Designing a minibinder against a DUF4440 domain-containing protein

The target is a DUF4440 domain-containing protein from Hyphomicrobiales.

Target sequence: MMSERKDAGAEADALLTLLRMQEEELLAADQRASPEKVTELLADDFIEFARSGGIHDRDQTIAALARERTKHVRKASDFRVSLLGEGVALLTYRSTRQSPLDLEEQHSLRSSVWVRVQGRWRMRFPRARRAVSRWW

Starting binder sequence: SPDADAPLTDADIAMIQLLVDAAYEVLFEKGGFLASPEELEEQREDFRAEFEERVDSLKRQGVPVDDEVANRAFDALFEHRRAMLEAQQ

Predicted starting complex, target first:
Amino acid sequence: MMSERKDAGAEADALLTLLRMQEEELLAADQRASPEKVTELLADDFIEFARSGGIHDRDQTIAALARERTKHVRKASDFRVSLLGEGVALLTYRSTRQSPLDLEEQHSLRSSVWVRVQGRWRMRFPRARRAVSRWW
Amino acid sequence: SPDADAPLTDADIAMIQLLVDAAYEVLFEKGGFLASPEELEEQREDFRAEFEERVDSLKRQGVPVDDEVANRAFDALFEHRRAMLEAQQ
Repeated sequence: MMSERKDAGAEADALLTLLRMQEEELLAADQRASPEKVTELLADDFIEFARSGGIHDRDQTIAALARERTKHVRKASDFRVSLLGEGVALLTYRSTRQSPLDLEEQHSLRSSVWVRVQGRWRMRFPRARRAVSRWW
Repeated sequence: SPDADAPLTDADIAMIQLLVDAAYEVLFEKGGFLASPEELEEQREDFRAEFEERVDSLKRQGVPVDDEVANRAFDALFEHRRAMLEAQQ
């Protein structure tokens, strides 16, 4: 049982652990390819803004992930969580991606807003910015 | 007291999305190149002032901004930016 204290830090640590795990499922190739798993993790009204200028909803995202063929290795680190309001959390982290043919790691600065719906945390929208390999 | 926690509305979520986008643009797209976490910290209030101008613009557009939410979004993304610079050292 988690501590009986009303420590805001302990509650934030538990939420961070949960949201990190859920984000990592979306990064894992076999988990992100599962429509059932992705439906559990994304809010019904999930949206994402593509860099090409399009807007993808949950069903479009599920379909795109199911068609994904490239098996990149994705890692995530430096997770932080901040409560923005009751049942709303901002998760931030660094993501790296490396393919077998590209010796240089690709870094992305990622954030995502998660909302609590019917007792479960679901991603409402993500943001990402590609970083060059030299750490800026 | 009558201050029961109300569920989030679509307007609340839209307001949060706009605030997170504004903070992200100020801290990651406008801010230029910084050499160190110390340089970022020295500019914290300049970045906050720029973000607050974006918040004021949202308010003028009729967005019902919750200032506490705005402050939390800025602080979270500021710390995210600092962590990047620290990793470069």

All structures and binding outcomes here are computed predictions, and none comes from a laboratory measurement.

Design 1. Introducing the replacement valine 69 to arginine into the binder leaves its predicted affinity for the target about unchanged. Val69, in helix 3, rests against the target's Leu84, whereas the longer, charged arginine only grazes it. This small hydrophobic contact seems to contribute little, and the starting design remains the running best.

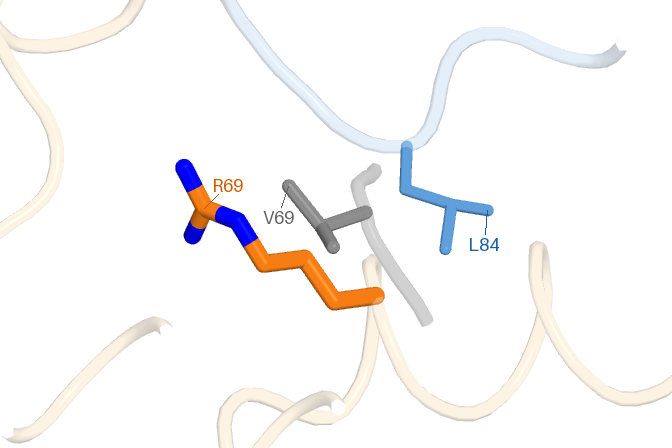
Valine 69 to arginine beside target Leu84, with the old side chain in gray, the new one in orange and target residues in blue. Only one of the repeated predictions is pictured each time, with dashes for its possible hydrogen bonds; only those that persist from model to model count as bonds in the text.

Design 2. The histidine 80 to isoleucine variant should bind the target less tightly than the running best. His80, in helix 3, lies against the target's strand residues Thr92 and Tyr93. With isoleucine, the model cannot place the binder reliably. A branched hydrocarbon may be a poor substitute for a flat ring that can form hydrogen bonds. Histidine stays.

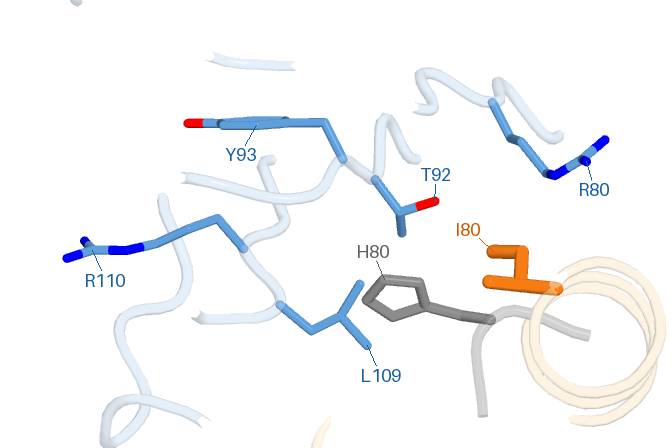
Histidine 80 to isoleucine, with target Arg80, Thr92, Tyr93, Leu109 and Arg110.

Design 3. With tyrosine 24 to histidine, predicted binding comes out stronger than for the running best. Tyr24, in helix 1, hydrogen-bonds to the target backbone at Leu109 and Arg129 and leans on Arg127 and Arg129. Histidine keeps the Arg127 contact and hydrogen-bonds to the target's Ser111 instead. A smaller polar ring perhaps fits this part of the strands more comfortably. This design becomes the running best.

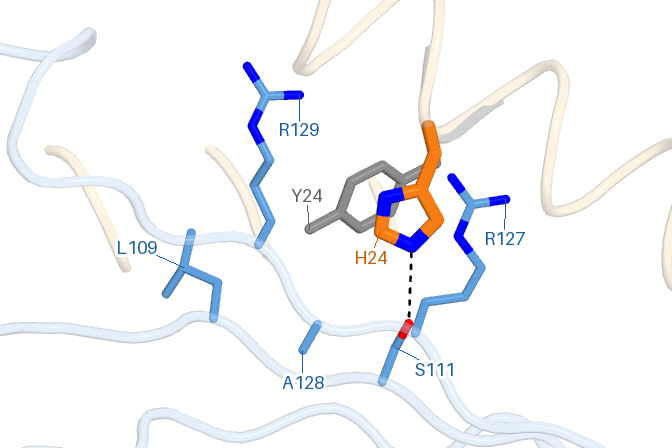
Tyrosine 24 to histidine, with target Leu109, Ser111, Arg127, Ala128 and Arg129.

Design 4. In simulations of the complex with the target, the glutamate 68 to alanine variant binds about as favorably as the running best. Neither side chain at this helix 3 position has a lasting target contact. Elsewhere, binder Asp21 settles against target Arg127, and binder Arg72 hydrogen-bonds to the backbone of target Leu84, without evident benefit. The replacement is not kept.

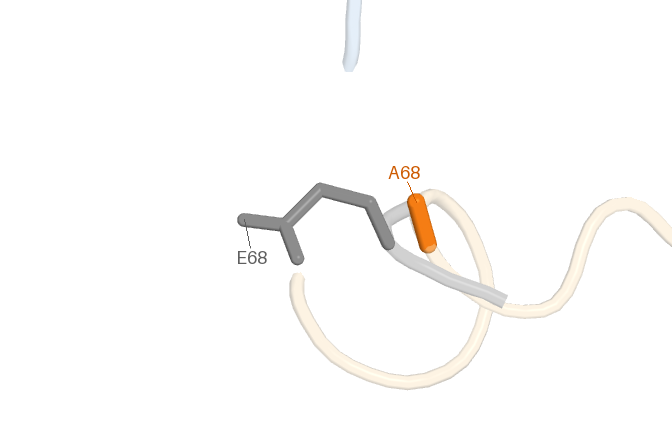
Glutamate 68 to alanine, with no target residue near enough to be drawn.

Design 5. The replacement alanine 35 to glycine leaves the binder's computed affinity essentially unchanged. This loop position makes no persistent contact with the target in either form, so removing the methyl group probably costs the interface nothing. The running best keeps alanine.

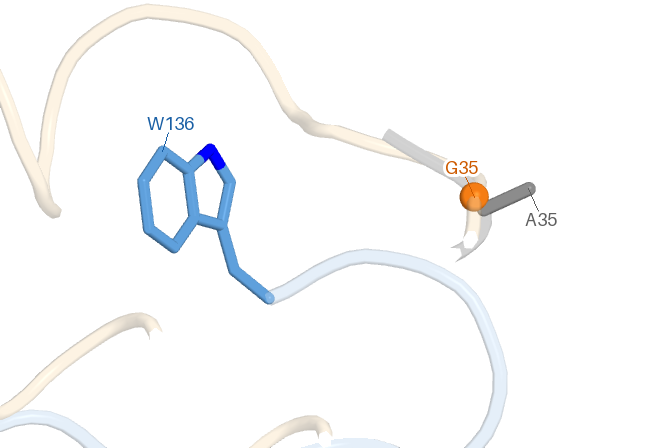
Alanine 35 to glycine, with target Trp136.

Design 6. The arginine 72 to tyrosine variant should bind the target far less tightly than the running best. Arg72, in helix 3, lies along the target's Leu84, and with tyrosine the predicted binding arrangement becomes uncertain. Arginine offers a flexible stem with a charged tip, and a broad, rigid ring may not fit the same space. Arginine is retained.

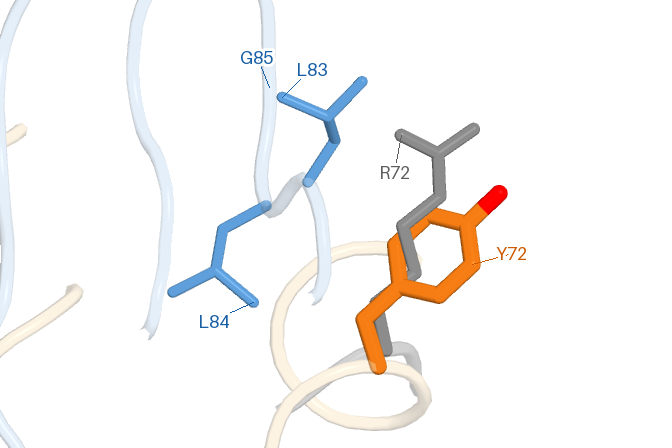
Arginine 72 to tyrosine, with target Leu83, Leu84 and Gly85.

Design 7. With arginine 72 to phenylalanine, modelled binding comes out much weaker than for the running best. Again no dependable pose emerges, so nothing can be said about what takes over from arginine's contact with target Leu84. Phenylalanine lacks tyrosine's hydroxyl, which suggests that the trouble in both cases is the ring or the lost charge. This replacement is also dropped.

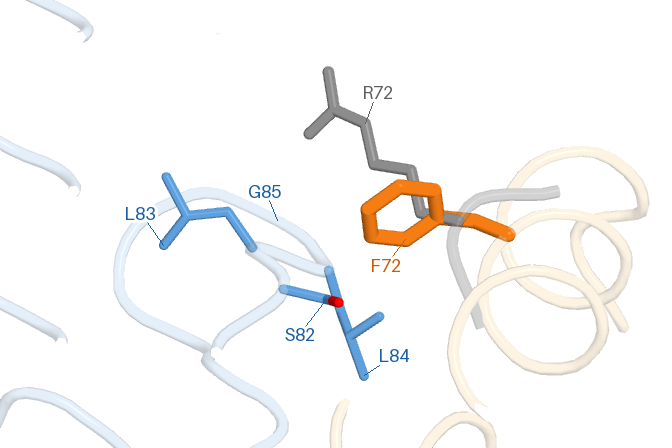
Arginine 72 to phenylalanine, with target Ser82, Leu83, Leu84 and Gly85.

Design 8. In simulations, the arginine 81 to glutamate variant binds about as favorably as the running best. The binder's Arg81, in helix 3, has no stable partner on the target, and glutamate merely brushes target Leu109. A salt bridge from binder Glu29 to target Arg127 also disappears. Neither that loss nor the charge reversal seems to matter much, and the running best stands.

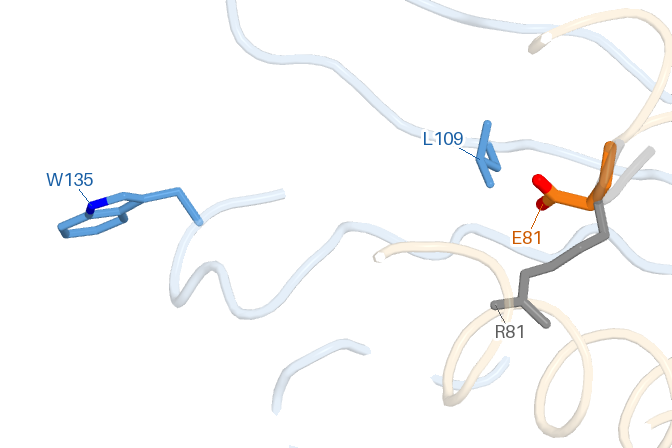
Arginine 81 to glutamate, with target Leu109 and Trp135.

Design 9. Introducing glutamate 79 to lysine into the binder decreases its predicted affinity for the target. Glu79, in helix 3, sits against the target's Arg80 and forms a salt bridge with it. Lysine hardly reaches that arginine, as one would expect of like charges. Binder Ile16 gains a contact with target Val113, but this apparently cannot make up for the lost ion pair. Glutamate stays.

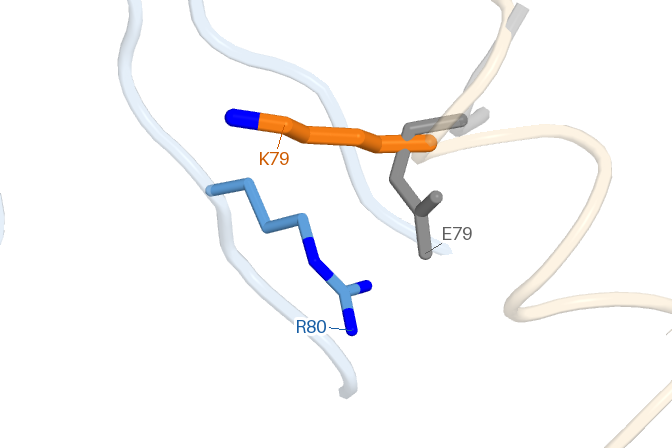
Glutamate 79 to lysine, with target Arg80.

Design 10. The leucine 8 to isoleucine variant should bind the target about as well as the running best. Leu8, in the loop before helix 1, touches the target's Val88. Isoleucine preserves that contact and also reaches target Glu86. Either isomer seems to supply the hydrophobic surface this spot can use, and leucine is carried forward.

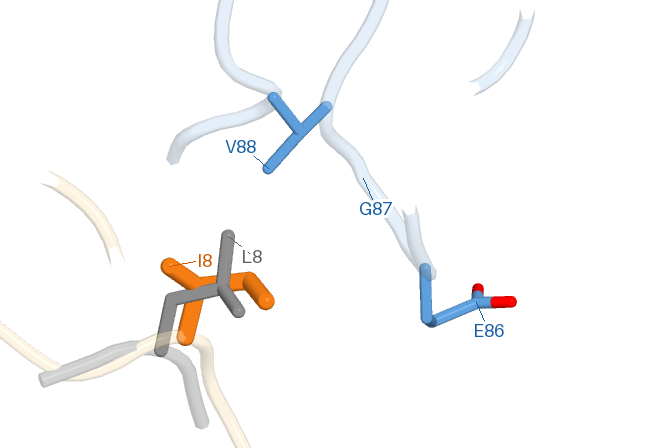
Leucine 8 to isoleucine, with target Glu86, Gly87 and Val88.

Design 11. With isoleucine 13 to phenylalanine, computed binding comes out weaker than for the running best. Ile13, in helix 1, rests on the target's Arg124, and phenylalanine adds a contact with Val115. Farther along the binder, however, Val20 loses target Phe125 and Glu29 loses its salt bridge to Arg127. The larger ring may nudge the helix out of place, so a local gain need not help the whole interface. Isoleucine stays.

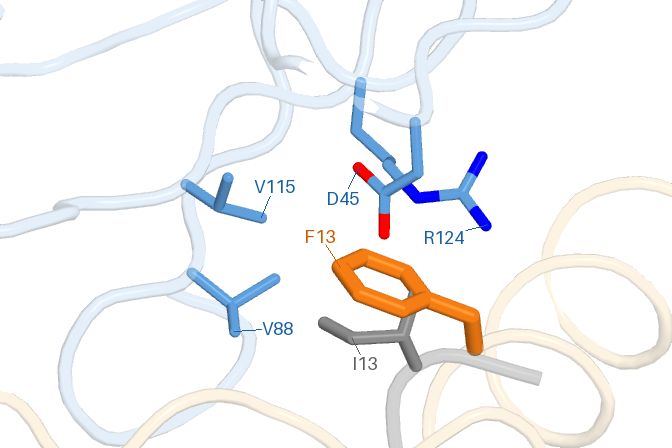
Isoleucine 13 to phenylalanine, with target Asp45, Val88, Val115 and Arg124.

Design 12. In simulations of the complex, the glutamine 17 to methionine variant binds far more favorably than the running best. Gln17, in helix 1, contacts only the target's Phe125, while methionine nestles among Ile47, Arg124 and Phe125. A flexible nonpolar chain plausibly suits this largely hydrophobic patch better than an amide does.  Binder Leu8, Ile13 and Ile16 also gain contacts with target Gly85, Val115 and Leu84, respectively, although binder Val20 leaves Phe125 and Arg72 leaves Leu84. This design, carrying Met17 and His24, becomes the running best.

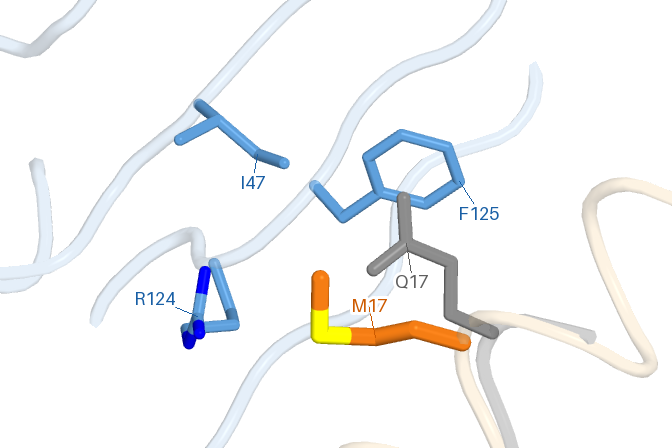
Glutamine 17 to methionine, with target Ile47, Arg124 and Phe125.

Design 13. The replacement histidine 24 to methionine greatly decreases the binder's predicted affinity. In the running best, His24 lies against the target's Arg127 and Ala128, whereas methionine touches Arg129 instead. The contacts just gained by binder Leu8, Ile13 and Ile16 vanish too. Since both histidine and tyrosine offer a polar ring, methionine may lack the shape or polarity that seats helix 1. Histidine is retained.

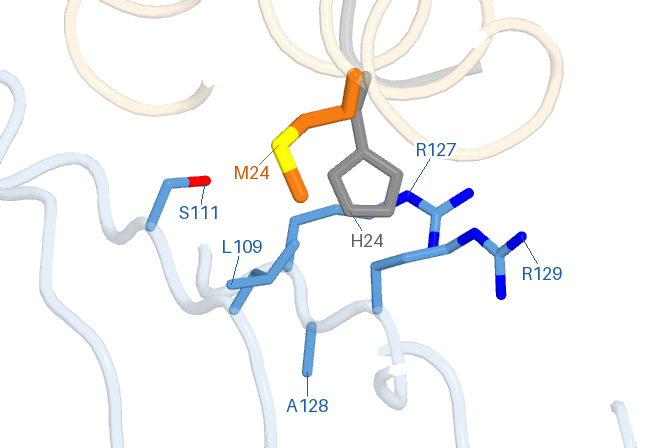
Histidine 24 to methionine, with target Leu109, Ser111, Arg127, Ala128 and Arg129.

Design 14. The aspartate 21 to methionine variant should bind the target less tightly than the running best. Asp21, in helix 1, touches the target's Phe49 and Phe125 and forms a salt bridge with Arg127. Methionine keeps the aromatic contacts but cannot pair with the arginine, which is the likeliest cost. Binder Arg72 regains target Leu84, while binder Leu8 and His24 lose Gly85 and Ala128, respectively. Aspartate stays.

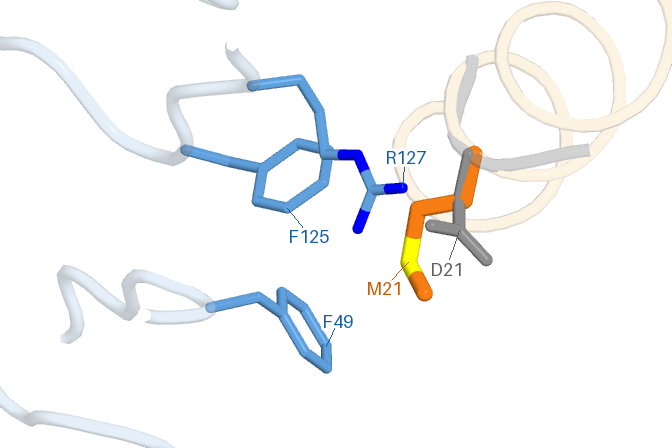
Aspartate 21 to methionine, with target Phe49, Phe125 and Arg127.

Design 15. With glutamate 29 to leucine, predicted binding comes out about equal to that of the running best. Glu29, in helix 1, forms a salt bridge with the target's Arg127, and leucine trades this for a contact with Arg129. As in design 8, the bridge looks dispensable, perhaps because binder Asp21 already pairs with Arg127. The replacement is not kept.

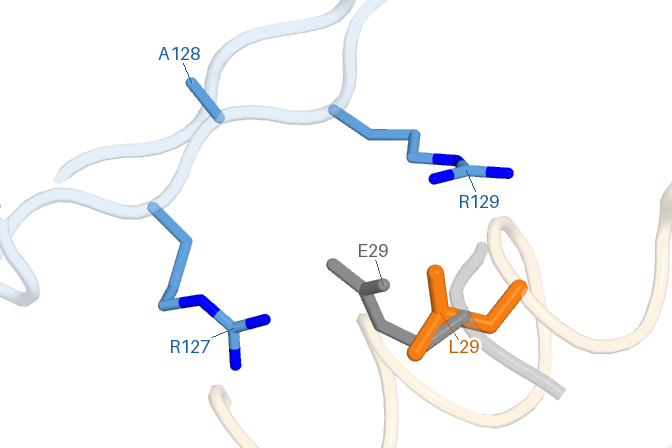
Glutamate 29 to leucine, with target Arg127, Ala128 and Arg129.

Design 16. In simulations, the proline 2 to glycine variant binds about as favorably as the running best. Neither residue holds on to the target from this loop at the binder's N terminus, so extra flexibility there probably has little bearing on the interface. Proline stays.

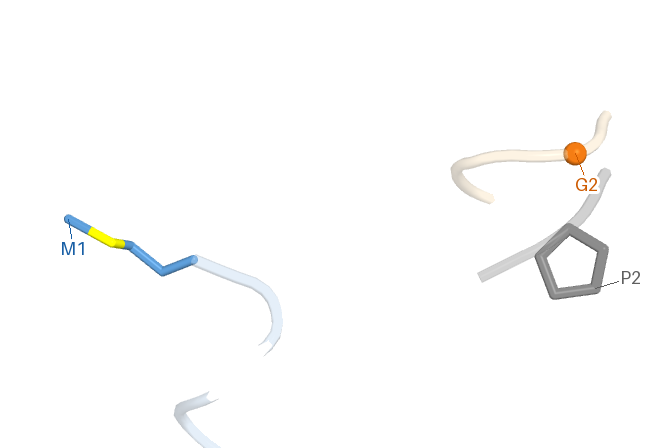
Proline 2 to glycine, with target Met1.

Design 17. Introducing glutamine 88 to methionine into the binder increases its predicted affinity for the target. Gln88, near the end of helix 3, rests against the target's Trp136, and methionine reaches both Trp135 and Trp136. Its pliable, sulfur-containing chain is a natural partner for indole rings, which likely explains the gain. Met88 joins Met17 and His24 in the running best.

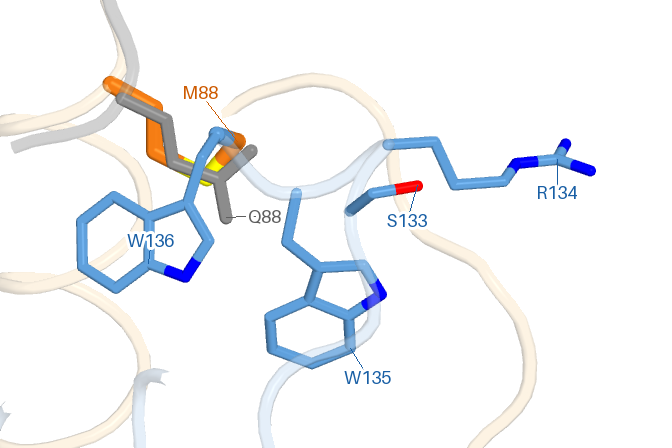
Glutamine 88 to methionine, with target Ser133, Arg134, Trp135 and Trp136.

Design 18. The histidine 24 to methionine variant, now with Met88 present, should bind the target far less tightly than the running best. This time methionine keeps histidine's contacts with target Arg127 and Ala128, so the local contacts do not explain the drop. Binder Ile13 and Glu29 gain contacts with target Arg124 and Arg129, respectively, but binder Glu79 loses its hold on target Arg80, salt bridge included. The binder may shift as a whole, and histidine is again retained.

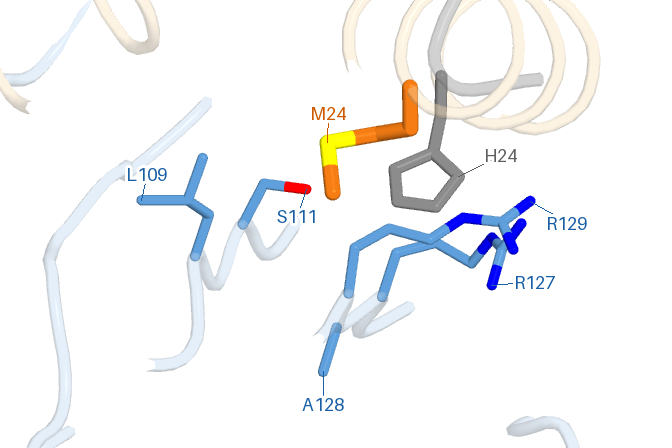
Histidine 24 to methionine in the Met88 binder, with target Leu109, Ser111, Arg127, Ala128 and Arg129.

The best design overall is design 17, which combines tyrosine 24 to histidine, glutamine 17 to methionine and glutamine 88 to methionine. It is predicted to bind far more strongly than the starting design, and its interface is modelled with confidence.

Final binder sequence: SPDADAPLTDADIAMIMLLVDAAHEVLFEKGGFLASPEELEEQREDFRAEFEERVDSLKRQGVPVDDEVANRAFDALFEHRRAMLEAMQ

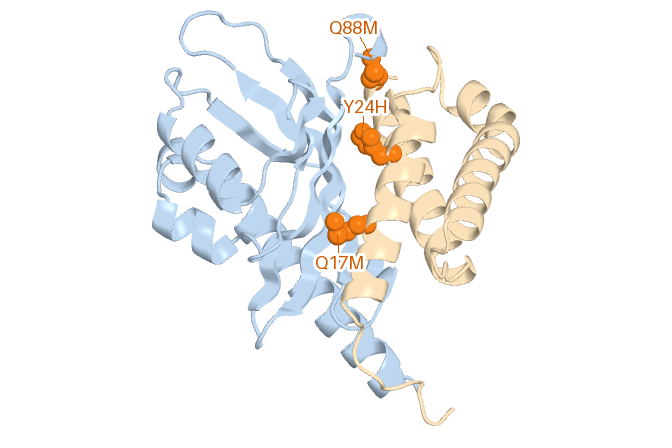
The whole final complex, with the target in pale blue, the binder in pale orange and the side chains that differ from the start as orange spheres.

For this target, the predictions favor a binder that covers hydrophobic patches through helices 1 and 3 while keeping selected polar partners. Methionine suits binder position 17, against target Ile47, Arg124 and Phe125, and position 88, against Trp135 and Trp136. Aliphatic residues at binder positions 8, 13, 16, 20, 77 and 84 extend this coverage, though only 8 and 13 are tested.

Among polar residues, the predictions favor histidine at binder position 24, beside target Arg127 and Ala128, and at position 80, which in the final model hydrogen-bonds to the target backbone at Tyr93 and Arg110. They also favor acidic side chains at position 21, facing target Arg127, and position 79, facing target Arg80, along with arginine at position 72.

The replacements to avoid, by these predictions, are phenylalanine at binder position 13, methionine at 21 or 24, tyrosine or phenylalanine at 72, lysine at 79 and isoleucine at 80. Positions 2, 8, 29, 35, 68, 69 and 81 tolerate the one replacement tried at each, with no clear predicted gain.